Biochemist: The target is a Chryseobacterium toxin of the RelE/ParE family, from a type II toxin-antitoxin system, and the binder is a nanobody.

Target sequence: MQERQAVVISEDVLDYLAELSYVLFKNGYFDYFENALNYVDDIYNDIFRYIYIAKRIKVHAKHRDFGDFYFVIKTNRRTAWHIYFIEKDKIYYITKILNNHLETARFLNM

Starting nanobody: QVQLQESGGGLVQAGGSLRLSCAASGTSLRPYDVGWYRQAPGKERELVASIYVAGYTDYADSVKGRFTISRDNAKNTVYLQMNSLKPEDTAVYYCAVEEYSGDSPFEPTYYWGQGTQVTVSS

Predicted starting complex, target first:
Amino acid sequence: MQERQAVVISEDVLDYLAELSYVLFKNGYFDYFENALNYVDDIYNDIFRYIYIAKRIKVHAKHRDFGDFYFVIKTNRRTAWHIYFIEKDKIYYITKILNNHLETARFLNM
Amino acid sequence: QVQLQESGGGLVQAGGSLRLSCAASGTSLRPYDVGWYRQAPGKERELVASIYVAGYTDYADSVKGRFTISRDNAKNTVYLQMNSLKPEDTAVYYCAVEEYSGDSPFEPTYYWGQGTQVTVSS
């Protein structure tokens, strides 16, 4: 039974998530690649689970190429994933995913 | 704007237990990450435990295994169960929510409760 709007993840976001598993493992965040895959799989599943309950935040005009809204998924006190989306014809389209790691945040603030 | 009220603090002997409550009014806590913080006299406010919208929890090293954060969305309340209390746990405990905005997406605003005093005697 599904009474909620469908969620479509863009190819760009899917490619990002696939690469993220590799990057996390290669940079030593996980000892085994399977653990990096599981972490990223949890994020993927959380997008579908929590888009209906997390607070949506209107994206600032200067970042509207990311999407119209975003919500935040935190996995620990230091990591917050910003999930950008648009809503069109009763479908949520996930358009971008970024995290708040200091390096990533610095690039965004440029 | 989220309004938070802590309760459940008090005086307890070392080794004892307390359960703190953080109740929200005017809005649901379900879409928010919620954290418990504490501030002892002469010290900076520090994170104790967090519970996130996605269900993950996180703990300061000093309280792991002794404190448990939990959420009851039906009661619009977040709890901090504190077991095996030590004198160094003495502090004012605050709950807070993080609110993100489009203007500063990586710099959230914190909304704090008023705090509840926990005093652990030896």

Where is the site?

Structural biologist: It spans a target helix carrying D46 and Y50, strands carrying Y70, K74 and H82, and adjoining loops. Numbering is sequential along each chain, with no antibody scheme. Every structure and outcome here is computed, and none is measured.

Biochemist: What does the first step, Y100→P in CDR3, do?

Structural biologist: It brings a predicted loss. The tyrosine rests against target I57, Y70 and V72, whereas the proline variant cannot be placed reliably. Proline removes the aromatic ring and constrains the backbone, and either could matter.

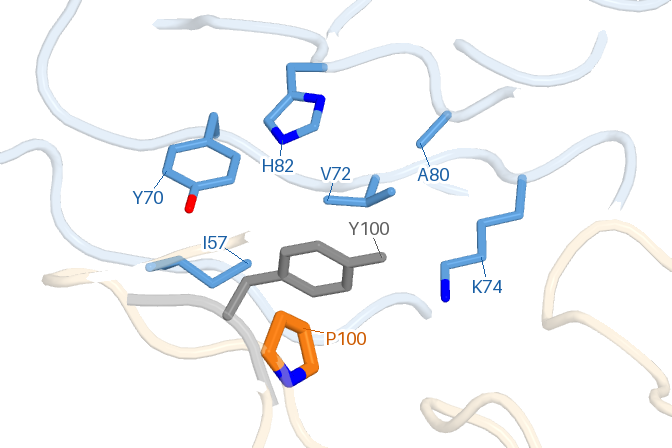
Y100→P near target I57, Y70 and V72, with the old side chain gray, the new one orange and target residues blue. The close-ups each come from a single predicted structure, whose polar contacts are dashed; only those that persist from model to model count as bonds in the text.

Biochemist: And D33→L in CDR1 with D103→F in CDR3?

Structural biologist: Predicted binding is much weaker. Binder D33 originally lies against target K74, and binder D103 grazes target H60. Two acids become hydrophobic at once, and with no dependable model of the complex, I cannot blame either individually.

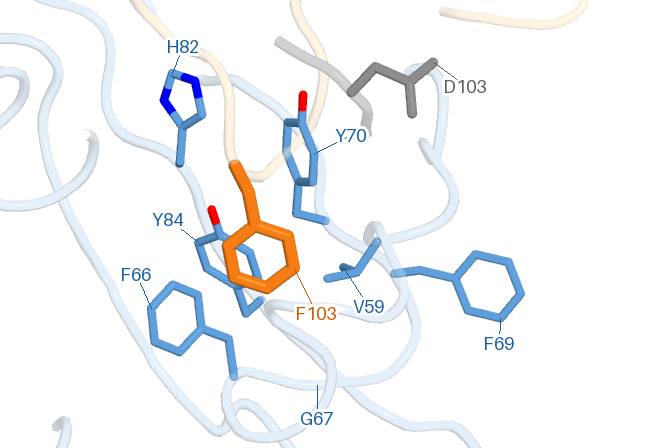
D103→F laid onto the earlier design's pose, near target V59, F66 and Y70.

Biochemist: What about Y52→F in CDR2 with S101→I in CDR3?

Structural biologist: A large predicted loss, with no clear binding orientation. Binder Y52 contacts target K74 and N76 and hydrogen-bonds to the backbone of N76 and R77, while the backbone of binder S101 bonds to target Y70. Losing the tyrosine hydroxyl may hurt, but so may putting branched isoleucine in the loop.

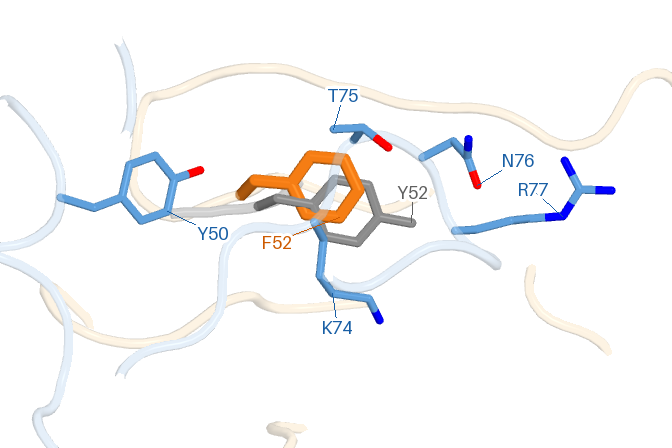
Y52→F with target K74, N76 and R77.

Biochemist: Suppose the only mutation is Y52→W.

Structural biologist: The predicted effect is strongly negative, and the placement is again uncertain. Tryptophan is larger and lacks the hydroxyl, so it probably cannot reproduce tyrosine's fit against the target backbone.

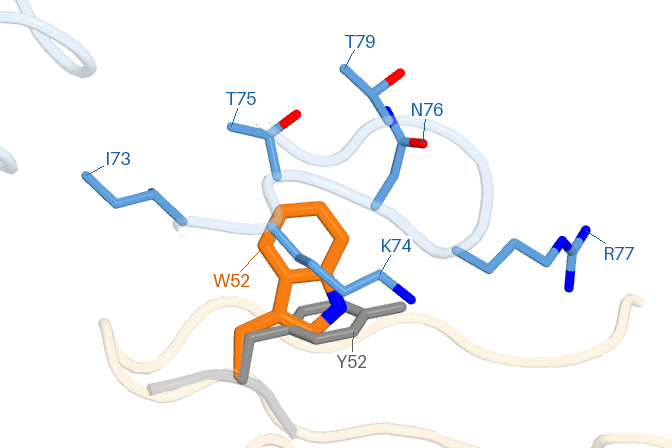
Y52→W laid onto the earlier design's pose, beside target K74, N76 and R77.

Biochemist: How do Y56→F and D58→L, both in CDR2, fare?

Structural biologist: Predicted binding is far weaker, so the starting design stays. Binder Y56 hydrogen-bonds to target D46, and binder D58 to the backbone of target R77. Neither new side chain can make such bonds, a plausible cause, though there is no trustworthy pose to confirm it.

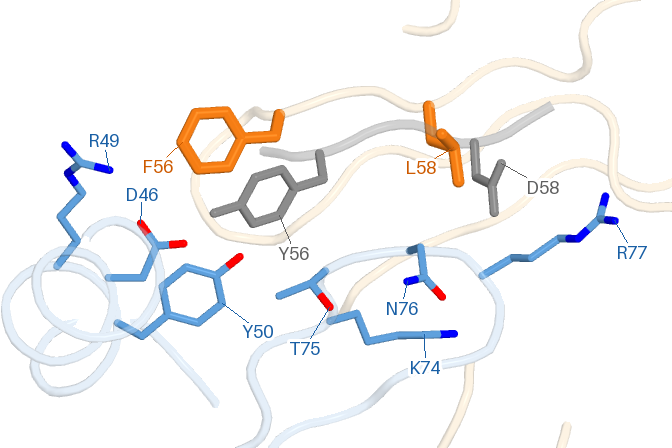
Y56→F and D58→L with target D46, N76 and R77.

Biochemist: Next is P31→A in CDR1 with Y56→R in CDR2.

Structural biologist: That gives a predicted gain and becomes the best design so far. The arginine replaces a hydrogen bond to target D46 with a salt bridge, despite the like charge of target R49 nearby. The alanine keeps proline's contact with target A54 but not K55. Binder E99 settles against target K55, while binder Y32, D33 and D58 lose contacts. The salt bridge may drive the gain, but neither mutation appears alone.

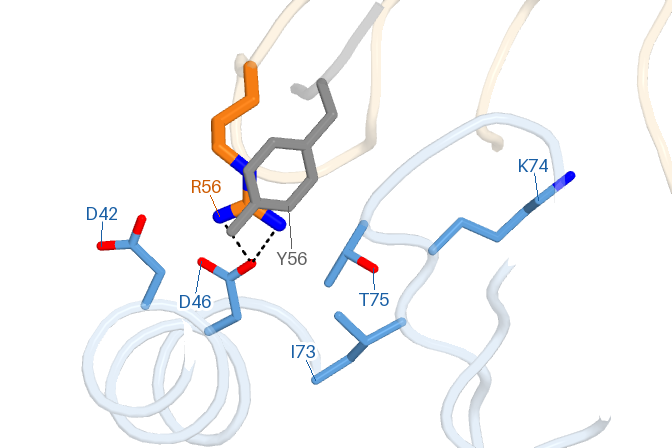
Y56→R with target D46, K74 and T75.

Biochemist: On that background, what do S101→D and F106→Y in CDR3 do?

Structural biologist: Their predicted effect is negative. Binder position 101 keeps its backbone bond to target Y70. The ring at 106 stays on target N100 but trades H82 for L102, and binder E99 loses its packing against target K55. The added hydroxyl may displace the ring, although this pair alone cannot show that.

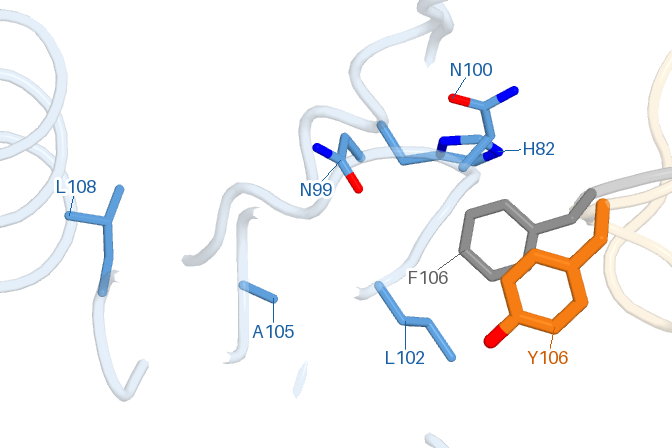
F106→Y with target H82, N100 and L102.

Biochemist: And S101→D by itself?

Structural biologist: Predicted binding is essentially unchanged, and serine stays. The bond to target Y70 uses the binder's backbone, which may explain the tolerance. Elsewhere, binder A31, D33 and E98 gain contacts as E99 loses some packing. This points to F106→Y as the likelier cause of the previous loss.

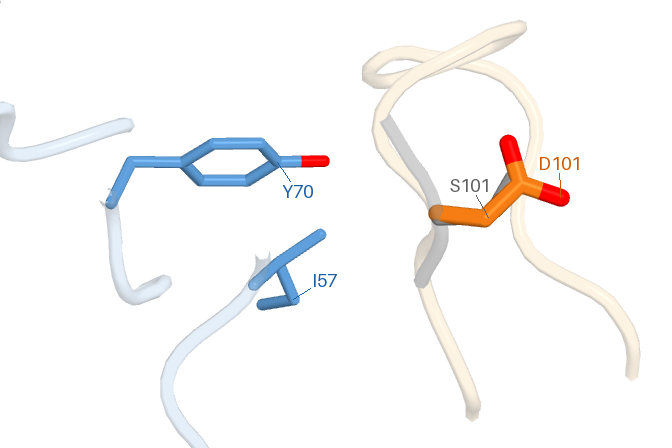
S101→D with target I57 and Y70.

Biochemist: What happens next door, with G102→R?

Structural biologist: There is a predicted loss. Glycine only skims target I57, K58, H60 and Y70. Arginine presses against target K58, putting positive charges together, and binder Y100 loses touch with target I57, among other shifts. Repulsion and crowding are both plausible.

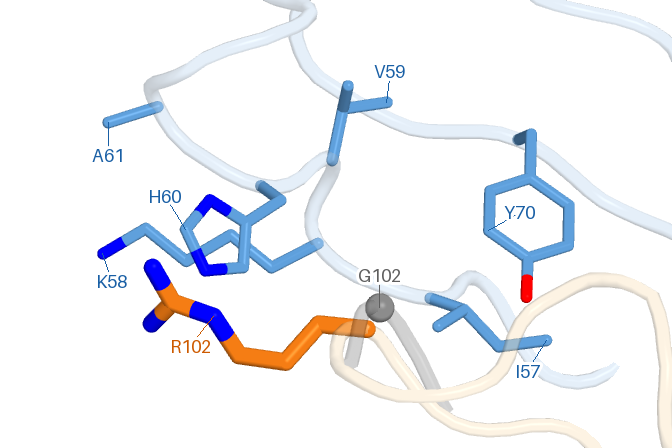
G102→R with target I57, K58 and H60.

Biochemist: Back in CDR2, what about A54→L?

Structural biologist: Predicted binding is stronger, and the mutation is carried forward. Alanine touches only target Y50, while leucine also reaches D46 and R49, probably covering the helix more fully. Binder Y32 and D33 regain their contacts. Binder R56 exchanges its salt bridge for a hydrogen bond to the backbone of target T75, so that bridge seems dispensable here.

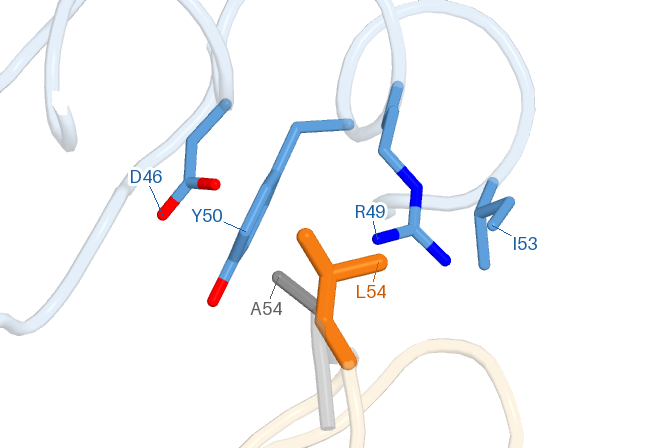
A54→L with target D46, R49 and Y50.

Biochemist: How does Y100→W in CDR3 compare with that design?

Structural biologist: It comes out as a predicted loss. Tryptophan retains target I57, Y70 and V72 and adds A80 and H82, but binder F106 loses its own contact with H82. The larger ring may gain surface at another binder residue's expense.

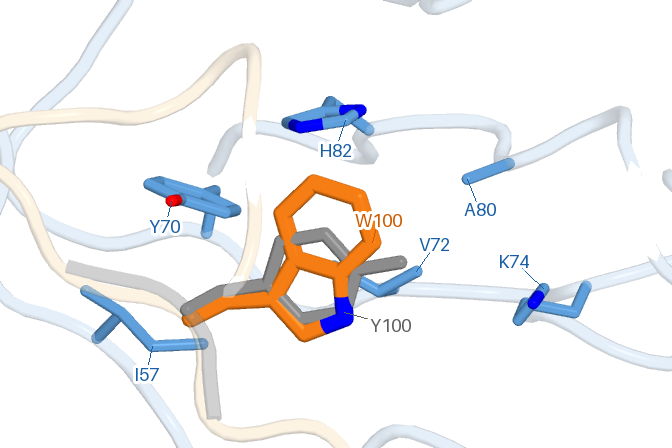
Y100→W with target Y70, V72, A80 and H82.

Biochemist: And Y59→N in CDR2?

Structural biologist: The predicted effect is neutral, and it is not kept. Either side chain merely brushes target R77, so there seems little to gain or lose.

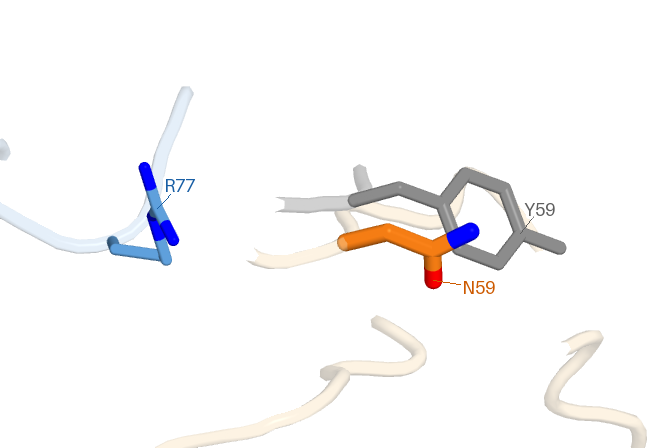
Y59→N with target R77.

Biochemist: What does G102→L do in CDR3?

Structural biologist: It causes a large predicted loss. Leucine lies against target K58, V59 and H60, while binder Y100 loses target I57 and binder D33 loses target K74. Since charged and uncharged replacements both hurt, I infer that the loop needs glycine's small size or backbone freedom.

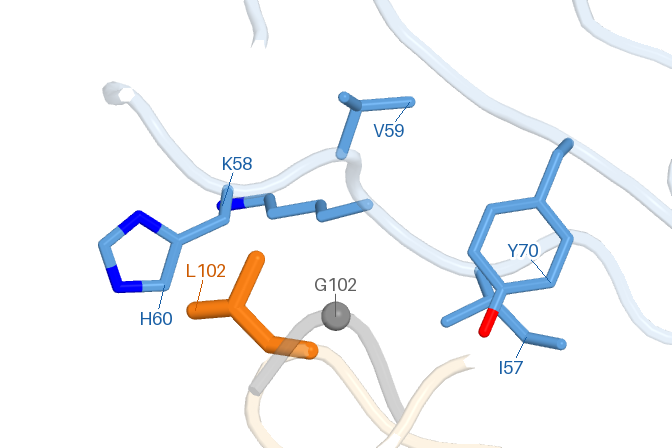
G102→L with target K58, V59 and H60.

Biochemist: Then D33→Y in CDR1?

Structural biologist: Predicted binding holds level, so aspartate remains. Both residues lean on target K74. Binder F106 picks up target N99 while binder Y100 loses target I57, changes that may offset each other.

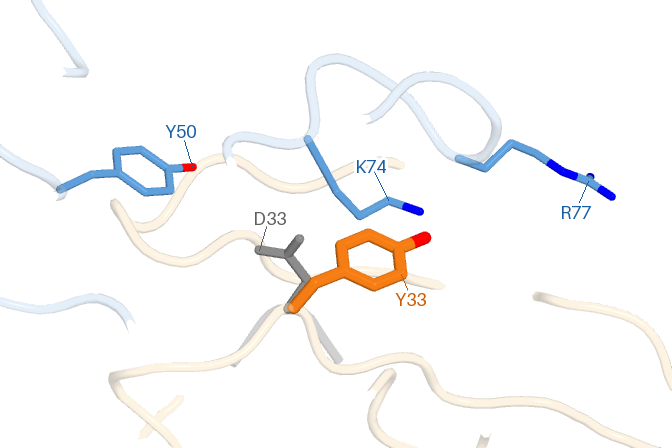
D33→Y with target Y50, K74 and R77.

Biochemist: What comes of L54→S in CDR2 with Y100→F in CDR3?

Structural biologist: Weaker predicted binding. Serine keeps target Y50 and adds a backbone hydrogen bond to it, but gives up D46 and R49. Binder R56 returns from target T75 to its salt bridge with D46. Phenylalanine holds target Y70 and V72 but not I57. Reduced packing at either position could be responsible.

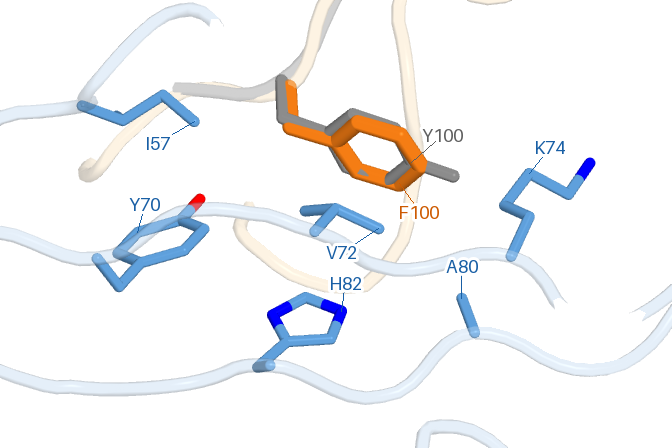
Y100→F with target I57, Y70 and V72.

Biochemist: How about E99→N in CDR3?

Structural biologist: There is no appreciable predicted change, and glutamate is retained. Its salt bridge with target K55 disappears, and asparagine finds no lasting partner. Binder A31 gains a backbone bond to that lysine, which may compensate, or the bridge may simply contribute little.

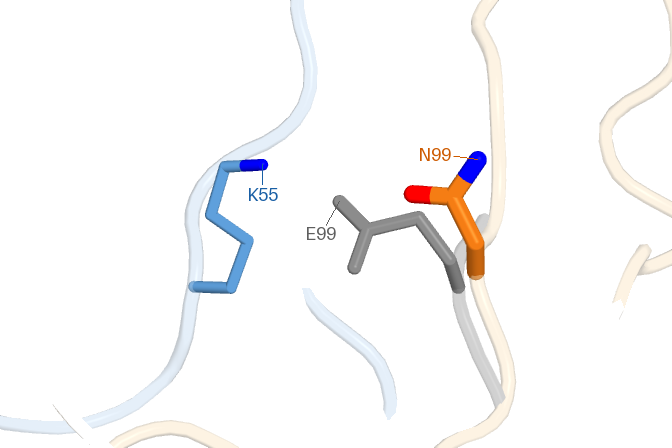
E99→N with target K55.

Biochemist: And S104→R, in the same loop?

Structural biologist: The predicted effect is positive, making this the best design so far. Neither serine nor arginine touches the target consistently. Binder Y100 gains contact with target H82, hinting at an indirect effect on the loop, but the contacts do not really explain the gain.

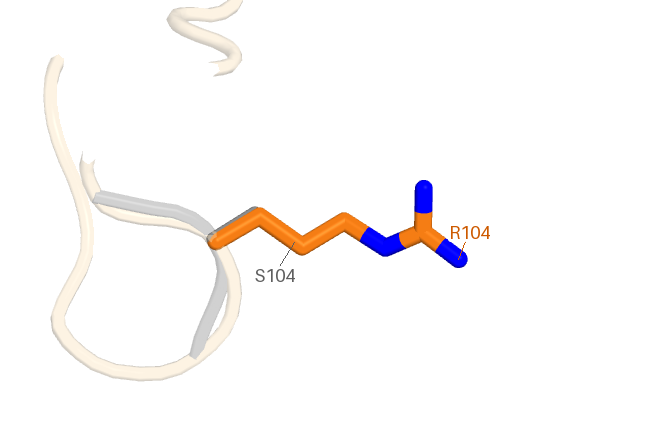
S104→R, with no target residue close enough to be drawn.

Biochemist: From there, what does V53→I in CDR2 do?

Structural biologist: Predicted binding is about the same, and valine stays. Both nestle against target Y50 and I53. Isoleucine's extra carbon also brings target A54 within reach, apparently to little effect.

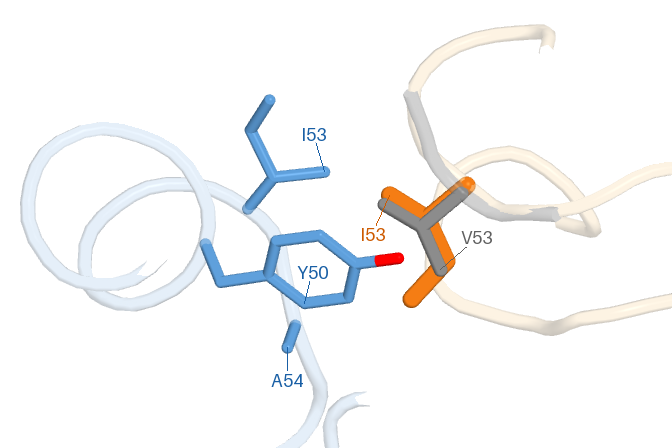
V53→I with target Y50, I53 and A54.

Biochemist: What about Y100→W and S101→D together in CDR3?

Structural biologist: The pair gives a predicted loss. Tryptophan gains target A80 but loses Y70, while aspartate preserves the backbone bond to target Y70. The earlier single mutations make tryptophan the likelier cause.

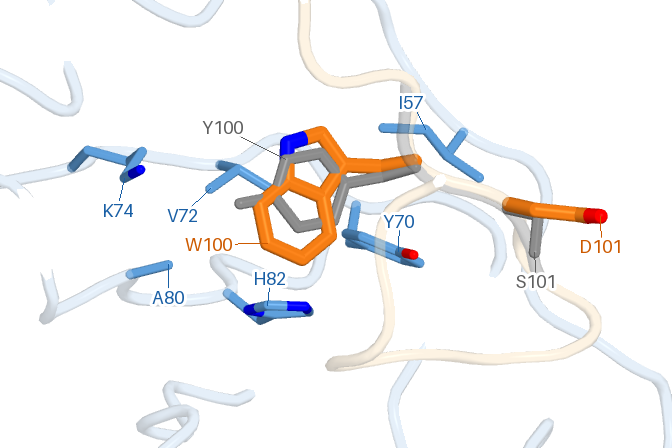
Y100→W and S101→D with target I57, Y70, A80 and H82.

Biochemist: Which design is best overall?

Structural biologist: The one carrying P31→A, A54→L, Y56→R and S104→R. Its predicted binding is much stronger than the starting design's, and its interface is modelled with confidence.

Final sequence: QVQLQESGGGLVQAGGSLRLSCAASGTSLRAYDVGWYRQAPGKERELVASIYVLGRTDYADSVKGRFTISRDNAKNTVYLQMNSLKPEDTAVYYCAVEEYSGDRPFEPTYYWGQGTQVTVSS

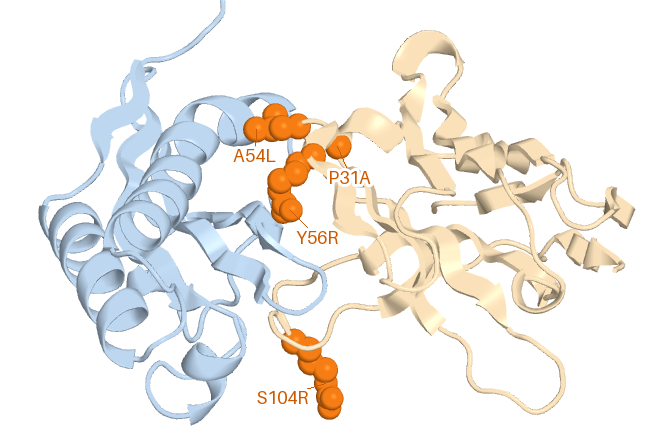
The whole final complex, with the target pale blue, the binder pale orange and side chains that differ from the start as orange spheres.

Biochemist: So what does this target want from a binder?

Structural biologist: In CDR2, the predictions favor hydrophobic side chains against the target helix around Y50: leucine at binder position 54, and valine or isoleucine at 53. They also favor hydrogen bonds to the target backbone from K74 to R77, supplied by binder Y52 and R56, though the arginine's gain is shared with alanine at 31.

In CDR3, they favor tyrosine at 100 against target I57, Y70, V72 and H82, glycine at 102, and probably phenylalanine at 106 beside target H82. Arginine at binder position 104 helps for unclear reasons. Binder E98 pairs with target K74 and binder P105 rests on target Y70, but neither is tested by mutation. Binder positions 33, 59, 99 and 101 each tolerate at least one substitution.

The predictions argue against tryptophan at binder position 52 or 100, proline at 100 and bulk at 102. They also disfavor the paired swaps of polar residues for hydrophobic ones at 33 and 103, 52 and 101, and 56 and 58. Touching more of this target does not by itself strengthen predicted binding, especially when other binder residues lose their contacts.